Side-chain replacements in an antibody Fv against TsaE

The starting design was an antibody Fv that sat across a mostly helical face of TsaE, a tRNA threonylcarbamoyladenosine biosynthesis protein from Gammaproteobacteria. All structures and binding effects described here were computed, not measured.

Target: MQIKLRNTEATEAFGAELSRLLPHKCLIFLKGQLGAGKTTLVRGLLRAFGHQGAVKSPTYTLVEEYMSNGRAVIHFDLYRLSDPEELEWIGINDYLDQDAVCLIEWPEMGEGFLPEPDLVLTLSVVGQERNLKVETSNLSVKNFLSSVIKQRHTAIL

Starting design: VH: QVQLVQSGAEVKKPGSSVKVSCKASGGSFSIHGYSWVRQAPGQGLEWMGRILPVLDFTNYAQKFQGRVTITADKSTSTAYMELSSLRSEDTAVYYCAREGDNDGNYGIYFAYWGQGTLVTVSS VL: DIQMTQSPSSVSASVGDRVTITCRASQGNNNRLAWYQQTPGKAPKLLIYAASNLQSGVPSRFSGSGSGTDFTLTISSLQPEDFATYYCQQENKLIITFGPGTKVDIK

Folding the sequences together gives this model.
């Protein structure tokens, strides 16, 4: 399923609404080129969990942990990962076993050493807007996306 | 300061439709969710549905699915609720409500309310 | 669908009394629970959000507690303006449900 995000506010709002549909434990893969809006989407999600500080990708630290209002979020950036087997050395499975929402940027760098995700989000640039491709079996997220698509089609017509 | 002003009371016949407006002022419009909540005489509060204008996203209570349509006009900062196929049990005060500014893991709660619009359905 | 109950359905109390109202949800809601006060002829007024956070401008005699499926609104010392109906409200996955209400009457 695909939707268009017209600006930064829409991307943040999507992240915030997504956070309300997710279980306490959820694995999310974030794909897209640098500057595609991944950090903006993560900021929306983290803000909705009550995080008020700066949000940046943990490119150098590999992982950043957040706890707000009884929700745990673990944000990974695998861009600098040289060998997927390094995930075992850092104890990735211990992080993924926590009752937390895990967000993994650049999951392709860890191919073969990551479990199946609950949600795959792919951001791409389309002019001054962003296209978001969503792959999931989560019915609540599917229903949310279907409603957005339906409303935009109806408003155009 | 946030303020929600609703359209005036209406008297309708069974089988017709009603459209109630809710004009927001004193804050950003499109980035906040707006809900419609009704209250029949002597009864409790009943959530009907919600719109988030920035995403063009609506969702409805199961009871009202198929009869209610919630829309928003970003240019006038106005939310609308239309209820079709009216029956006498739809006689109620209809409120619009805006979510609070704290969108963390606090959930959806209604910090700002319109004054209510009485809709009377009678033959 | 999530069902909400409130207890008691009504209570008669005097000024100065401590009043406790409970709300039970059929499923957990990550403490996404709010309390509202409504006087006759007026819109509801938010008292508490996220189970225990006091809304700005609400007197400190109101407090919220609880977690999981069981939540409580407490009025530590009832005032004349507190005679009203009180509603709990939850949100779960963007679906909103109100409790049936608790009427607080003068004794």
């Amino acid at each position: 399923m695909q939707i268009k995000l017209r600006n930064t506010e829409a991307t943040e709002a999507f992240g915030a609404e997504l956070s309300r549909l997710l279980p306490h434990k959820c694995l999310i893969f974030l794909k897209g080129q640098l500057g595609a809006g991944k950090t903006t989407l993560v900021r929306g999600l983290l803000r909705a969990f009550g995080h008020q500080g700066a949000v940046k990708s943990p490119t150098y630290t590999l992982v950043e942990e957040y706890m707000s209002n009884g929700r745990a979020v673990i944000h990974f950036d695998l861009y600098r990962l040289s060998d997927p087997e390094e995930l075992e050395w850092i104890g990735i499975n211990d992080y993924l076993d926590q009752d937390a929402v895990c967000l993994i940027e650049w999951p392709e760098m860890g191919e073969g050493f990551l479990p199946e995700p609950d949600l795959v989000l792919t951001l791409s640039v389309v002019g001054q807007e962003r296209n978001l491709k969503v792959e999931t079996s989560n019915l609540s997220v599917k229903n949310f996306l279907s409603s957005v698509i339906k409303q935009r089609h109806t408003a155009i017509l | 300061q946030v303020q929600l002003v609703q359209s005036g009371a209406e008297v309708k016949k069974p089988g017709s439709s009603v459209k109630v407006s809710c004009k927001a002022s004193g804050g950003s419009f499109s980035i906040h969710g707006y809900s419609w909540v009704r209250q029949a005489p002597g009864q409790g509060l009943e959530w009907m549905g919600r719109i988030l204008p920035v995403l063009d996203f609506t969702n409805y209570a199961q009871k009202f699915q198929g009869r209610v349509t919630i829309t928003a006009d970003k240019s006038t900062s106005t939310a609308y609720m239309e209820l079709s196929s009216l029956r006498s049990e739809d006689t109620a005060v209809y409120y619009c409500a805006r979510e609070g500014d704290n969108d963390g893991n606090y959930g959806i709660y209604f910090a700002y309310w319109g004054q209510g619009t009485l809709v009377t359905v009678s033959s | 669908d999530i069902q909400m109950t409130q207890s008691p359905s009504s209570v008669s109390a005097s000024v100065g009394d401590r009043v406790t109202i409970t709300c039970r949800a059929s499923q957990g809601n990550n403490n996404r629970l709010a309390w509202y006060q409504q006087t006759p002829g007026k819109a509801p007024k938010l008292l508490i959000y996220a189970a225990s956070n006091l809304q700005s401008g609400v007197p400190s005699r109101f407090s919220g507690s609880g977690s999981g499926t069981d939540f409580t609104l407490t009025i530590s010392s009832l005032q004349p303006e507190d005679f009203a109906t009180y509603y709990c409200q939850q949100e779960n996955k963007l679906i909103i449900t109100f409790g049936p209400g608790t009427k607080v009457d003068i004794k």

H: and L: mark the heavy and light chains, and unprefixed residues are the target's. Numbering runs sequentially along each chain.

CDR-H2 laid H:Val54, H:Leu55 and H:Phe57 on a nonpolar patch including Ala10, Ala13, Phe14, Phe144 and Val148. Salt bridges flanked it, from H:Arg50 to Glu17 and H:Asp56 to Arg152. CDR-H3 reached Arg20, Phe49 and Asn69, while the light chain met Arg20, Leu21 and His24.

The variant H:p.Phe57Glu + L:p.Lys93Gly was predicted to be far looser than the starting design. No reliable pose emerged. H:Phe57 had rested on Phe144, Ser147 and Val148, whereas L:Lys93 in CDR-L3 only grazed the target. A charge on that nonpolar surface was the likelier culprit, though the replacements were not separated.

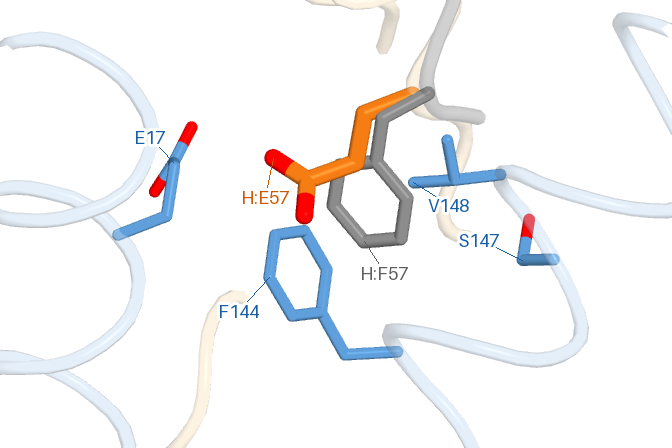
H:p.Phe57Glu overlaid on the earlier pose, with the old side chain gray, the new one orange, and target Glu17, Phe144, Ser147 and Val148 blue. Throughout, dashed lines are the polar contacts of just the one model drawn; the discussion ignores those that don't recur across predictions.

After H:p.Asn102Ser, predicted affinity was about the same. This CDR-H3 asparagine had no stable contact, and serine merely brushed Arg20. A few polar contacts disappeared elsewhere, including the H:Asp103 bridge to Arg20, at little apparent cost.

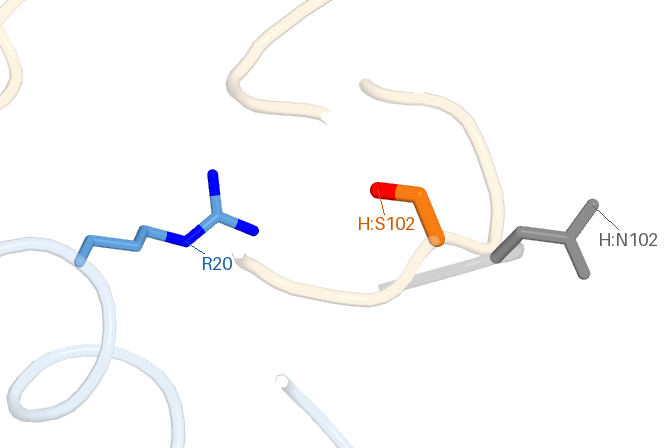
H:p.Asn102Ser beside target Arg20.

H:p.Val54Leu seemed, in the prediction, to hurt binding badly. Valine had fitted against Glu9 and Ala10, and leucine left no convincing pose. Both are hydrophobic, so the trouble was presumably length or branching so close to the helix.

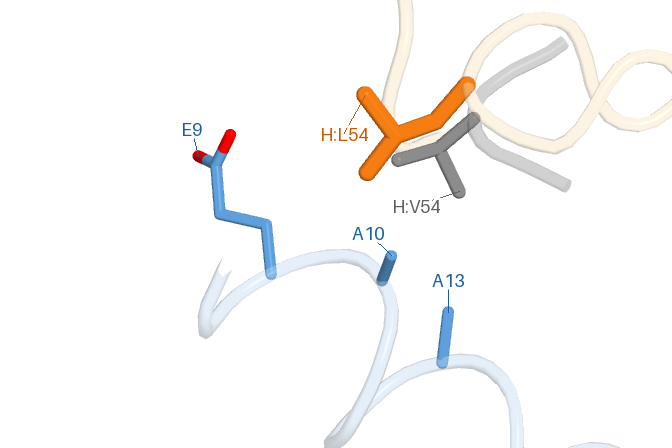
H:p.Val54Leu overlaid on the earlier pose, with target Glu9, Ala10 and Ala13.

Swapped into the running best, L:p.Asn30Asp boosted predicted binding. This CDR-L1 position kept its hydrogen bond to His24 and gained a salt bridge to Arg71. Adding a complementary charge with almost no change in size probably outweighed the contacts H:Asn105 lost with Asn69 and Arg71. The replacement was carried forward.

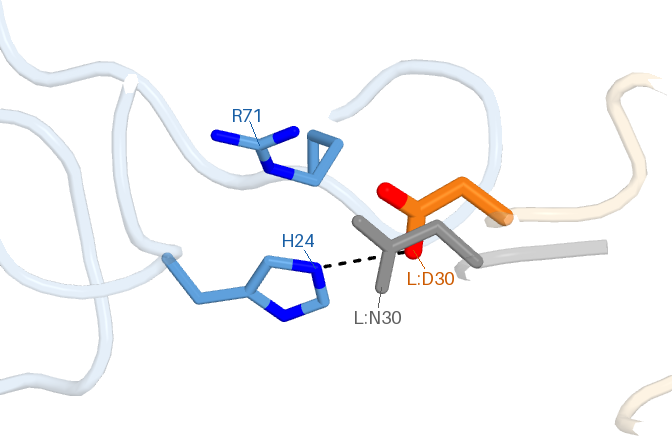
L:p.Asn30Asp with target His24 and Arg71.

With H:p.Asn102Tyr + L:p.Arg32Lys, computed binding got better. Where asparagine had skimmed Arg47, tyrosine lay against Ala16, Arg47 and Ala48 and hydrogen-bonded to Glu12, using both ring and hydroxyl. H:Asp103 also gained a bridge to Arg47. In CDR-L1, lysine gave up the arginine's packing and backbone hydrogen bond at Arg20, but eased a like-charge approach to Arg71. Both replacements were kept, with the credit unresolved at this point.

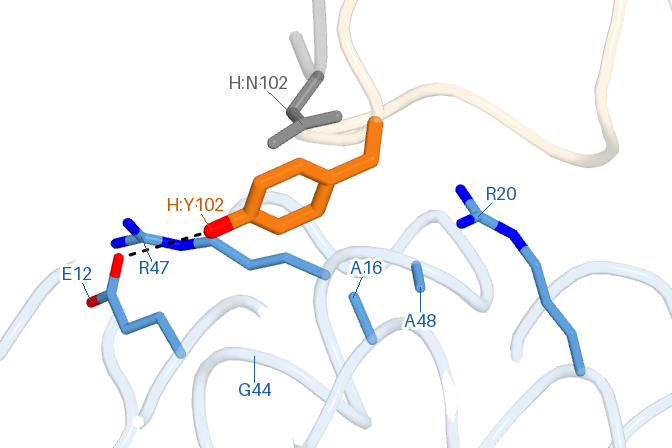
H:p.Asn102Tyr among target Glu12, Ala16, Arg20, Gly44, Arg47 and Ala48.

The binder with H:p.Asp103Asn was predicted to underperform the running best by a wide margin. The neutral amide lost the bridge to Arg47 and sat loosely near Ala48, Phe49, Gly50 and Asn69. H:Tyr102 lost Glu12 and Arg47, and H:Tyr106 left Phe49, so the cost may have come from resettling much of CDR-H3.

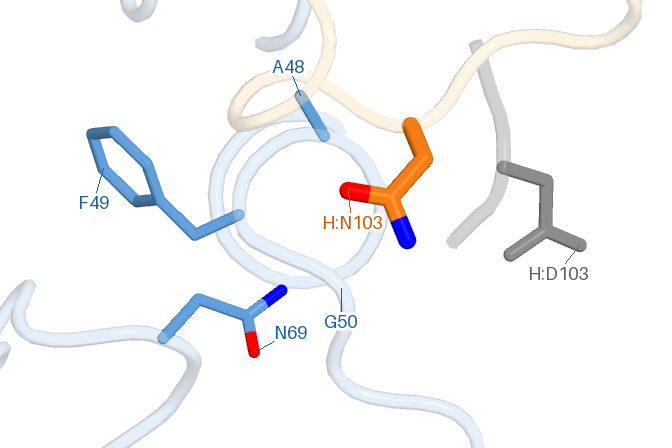
H:p.Asp103Asn, with the old binder overlaid on the new pose, near target Ala48, Phe49, Gly50 and Asn69.

H:p.Thr58Lys came out as probably much looser than the running best. The backbone hydrogen bond to Ser147 survived and lysine added contacts with Gln151, but H:Asp56 lost Arg152 and H:Leu55 lost Phe144. A long cation near Arg152 may have unsettled this edge of CDR-H2.

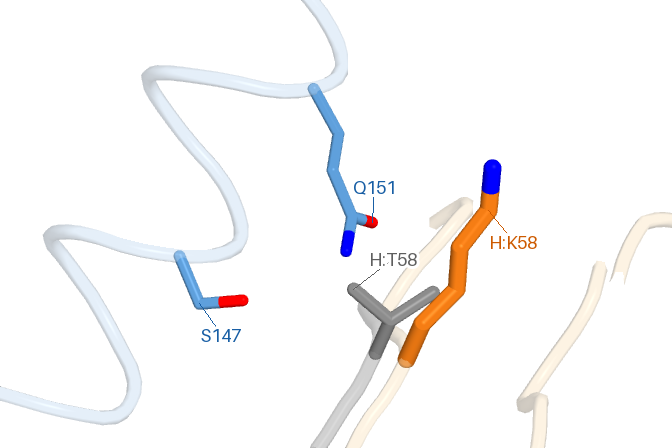
H:p.Thr58Lys with target Ser147 and Gln151.

After L:p.Lys32Arg, predicted affinity was higher. Either side chain only grazed Arg20, and H:Val54 regaining Glu9 hardly explained the improvement. The restored arginine was kept, which left H:Tyr102 as the sole difference from the earlier L:Asp30 design and so credited the tyrosine with a gain.

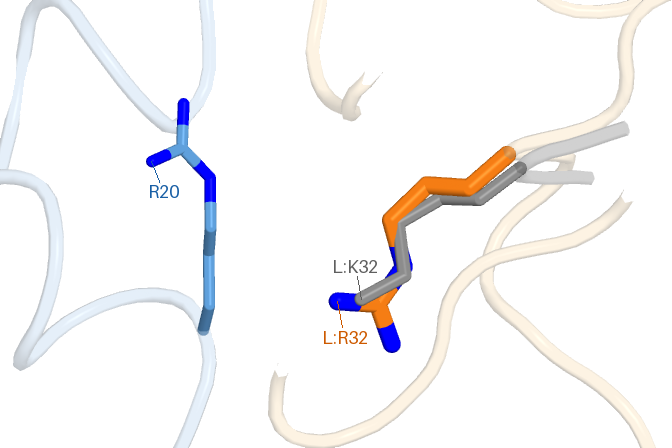
L:p.Lys32Arg beside target Arg20.

H:p.Leu55Ser appeared very damaging to predicted binding. Leucine had spanned Ala10, Ala13, Phe14 and Phe144, and without it the complex had no dependable pose. A small polar side chain presumably could not cover that hydrophobic patch.

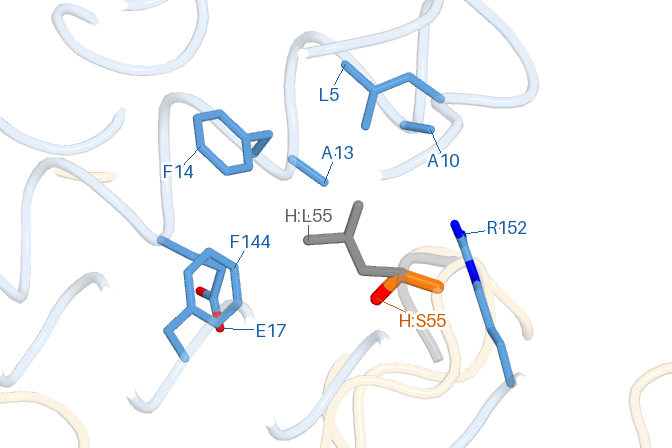
H:p.Leu55Ser overlaid on the earlier pose, with surrounding target residues including Ala10, Ala13, Phe14 and Phe144.

Introduced together, H:p.Val54Tyr + H:p.Asp103Phe impaired modelled binding. Tyrosine lay on Asn7 and Glu9 instead of Glu9 and Ala10. Phenylalanine reached Ala16, Arg20 and Ala48, whereas the aspartate by then had no persistent partner. The pose shifted, pulling H:Leu55 off Ala10 and costing H:Asp56 its packing on Arg152. The rings may have gained contacts at the expense of CDR-H2's fit, but neither could be blamed alone.

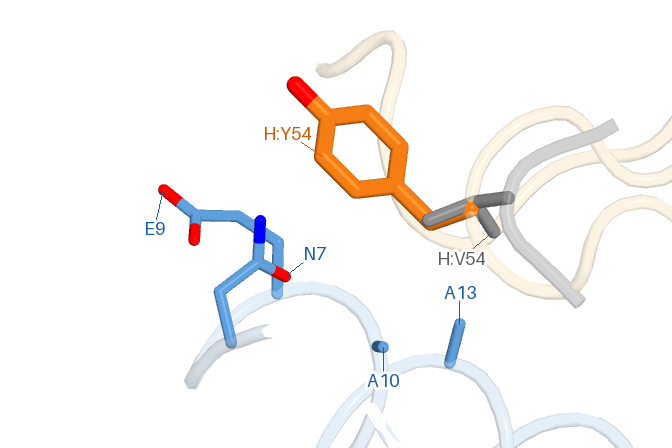
H:p.Val54Tyr with target Asn7, Glu9, Ala10 and Ala13.

As for H:p.Leu55Gln, predicted binding got much worse. Again no credible pose replaced leucine's fit against Ala10, Ala13, Phe14 and Phe144. Glutamine is much nearer leucine in size than serine is, which suggested that the site needed nonpolar character as well as bulk.

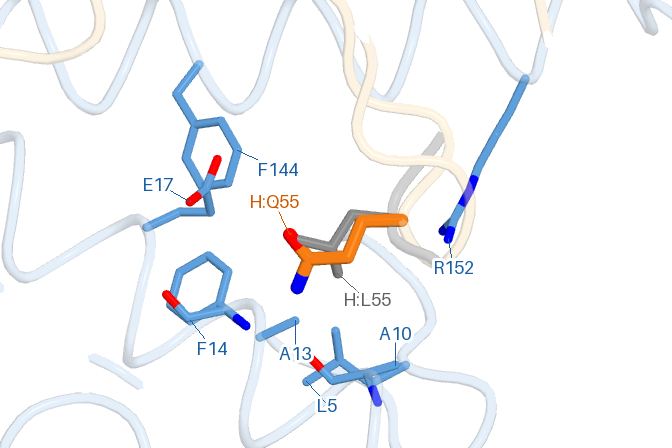
H:p.Leu55Gln overlaid on the earlier pose, with surrounding target residues including Ala10, Ala13, Phe14 and Phe144.

The binder with H:p.Ala111Gly + L:p.Asp30Asn fell short of the running best in the prediction. Asparagine held His24 but forfeited the Arg71 salt bridge, mirroring the earlier gain. Neither residue at H:111 made a lasting target contact, although glycine could have loosened the base of CDR-H3.

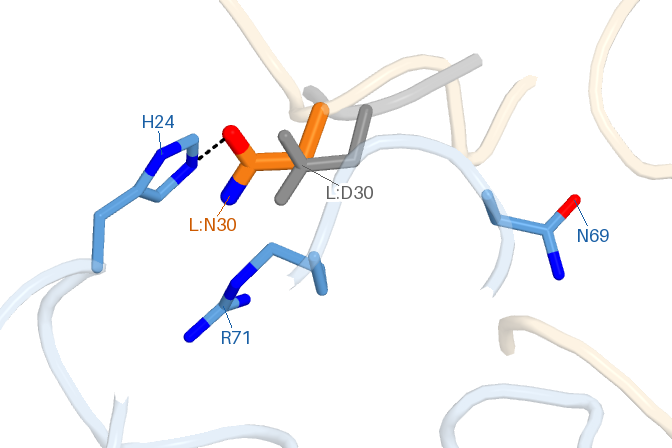
L:p.Asp30Asn with target His24, Asn69 and Arg71.

H:p.Asp56Glu was probably indistinguishable from the running best in computed binding. The longer acid kept the Arg152 bridge and added one to Arg6, while H:Thr58 gained a hydrogen bond to Gln151 and H:Leu55 slipped off Phe144. This basic edge seemed to accept either acid, and aspartate stayed.

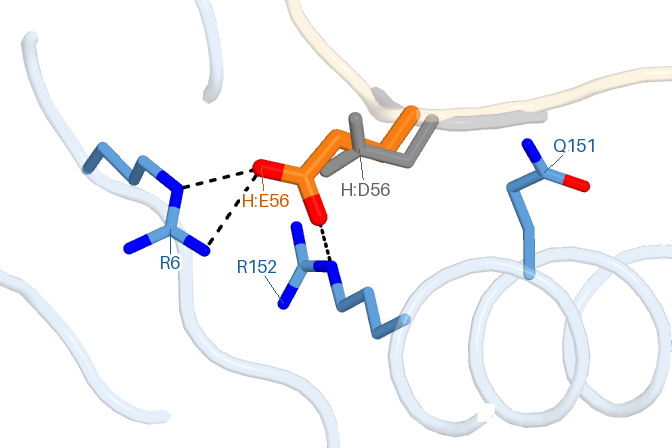
H:p.Asp56Glu with target Arg6, Gln151 and Arg152.

After H:p.Gly107Arg + L:p.Asp30Tyr, predicted affinity was far lower. Glycine in CDR-H3 had sat lightly by Arg20 and Ala48, and arginine brought a like charge close to Arg20. Tyrosine kept His24 but replaced the Arg71 bridge with packing, and H:Tyr106 lost Phe49 and Asn69. Both replacements plausibly worsened the charge match.

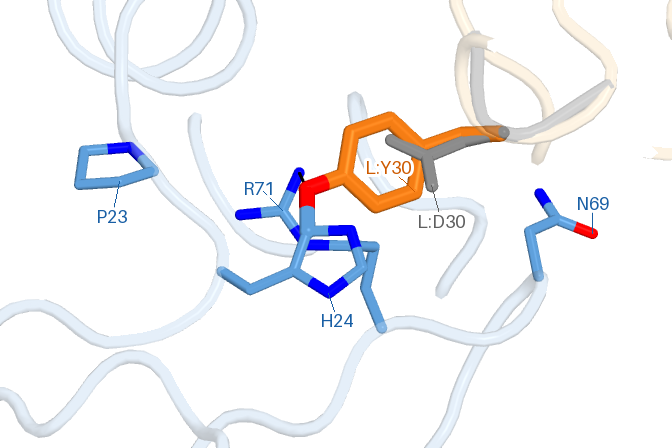
L:p.Asp30Tyr with target Pro23, His24, Asn69 and Arg71.

H:p.Arg50Glu looked severely harmful to predicted binding. No trustworthy pose was found. The arginine had paired with Glu17 despite lying near Arg20, so reversing its charge probably turned an anchoring attraction into repulsion that Arg20 could not offset.

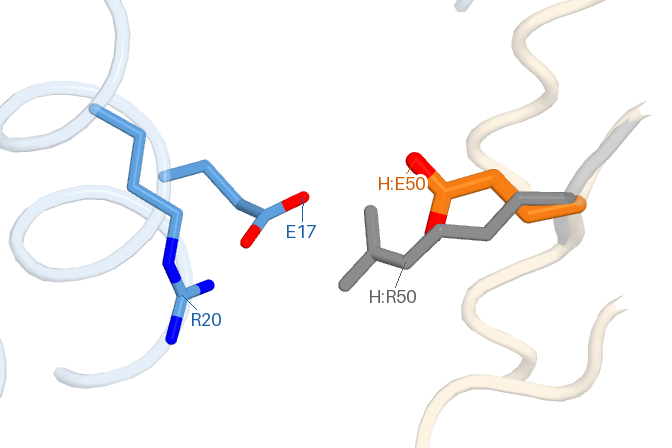
H:p.Arg50Glu overlaid on the earlier pose, with target Glu17 and Arg20.

Placed in the running best, H:p.Gly104Ala + L:p.Lys93Ser sharply weakened computed binding. Glycine had hovered by Gly50 and Gln52, while alanine settled on Ser19, Ala48 and Phe49. Serine traded lysine's packing on Leu21 for a hydrogen bond to Ser140. Despite new contacts, H:Leu55 lost Phe144, H:Thr58 lost Ser147 and H:Tyr106 lost Phe49. Either a stiffer CDR-H3 or the uncovered Leu21 could have contributed.

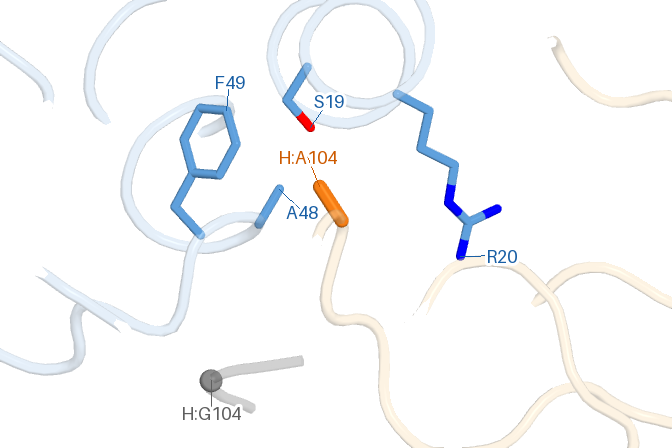
H:p.Gly104Ala, with the old binder overlaid on the new pose, near target Ser19, Arg20, Ala48 and Phe49.

With H:p.Asp103His + L:p.Arg32Asp, predicted binding stayed about where it was. Neither residue at H:103 held the target steadily. Where L:Arg32 had only brushed Arg20, aspartate formed a salt bridge, as did L:Glu91, while H:Tyr106 replaced H:Ile108 in packing on Arg20. The new bridges brought no net gain, possibly because the histidine offset them, and the pair was not kept.

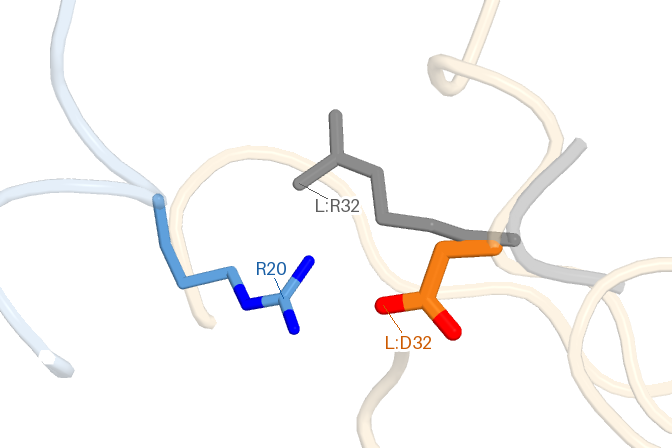
L:p.Arg32Asp beside target Arg20.

The best design overall differed from the start by H:p.Asn102Tyr + L:p.Asn30Asp, and was predicted to bind far better, with a confidently modelled interface. The tyrosine's earlier contacts were not steady in this final model, so the reason for its benefit remained uncertain.

Final design: VH: QVQLVQSGAEVKKPGSSVKVSCKASGGSFSIHGYSWVRQAPGQGLEWMGRILPVLDFTNYAQKFQGRVTITADKSTSTAYMELSSLRSEDTAVYYCAREGDYDGNYGIYFAYWGQGTLVTVSS VL: DIQMTQSPSSVSASVGDRVTITCRASQGNDNRLAWYQQTPGKAPKLLIYAASNLQSGVPSRFSGSGSGTDFTLTISSLQPEDFATYYCQQENKLIITFGPGTKVDIK

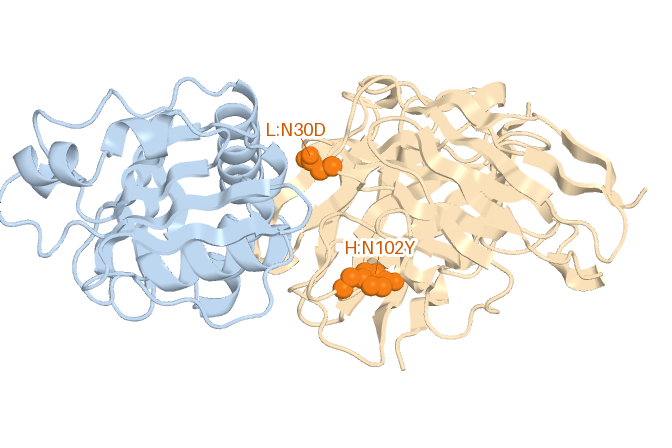
The final complex, with the target pale blue, the binder pale orange, and the side chains of H:p.Asn102Tyr + L:p.Asn30Asp as orange spheres.

The predictions favored a closely fitted hydrophobic CDR-H2: compact valine at H:54, leucine at H:55 and, on less direct evidence, phenylalanine at H:57. Around it they favored arginine at H:50 for Glu17, either acid at H:56 for Arg152, threonine over lysine at H:58, and aspartate at L:30 for His24 and Arg71. Tyrosine at H:102 helped, and arginine beat lysine at L:32. The things to avoid were polar residues on the nonpolar patch, extra bulk at H:54, charge reversal at H:50, asparagine at H:103 and, more tentatively, replacing the glycines at H:104 and H:107. New contacts generally did not pay in these models when they came with a disturbed fit of CDR-H2.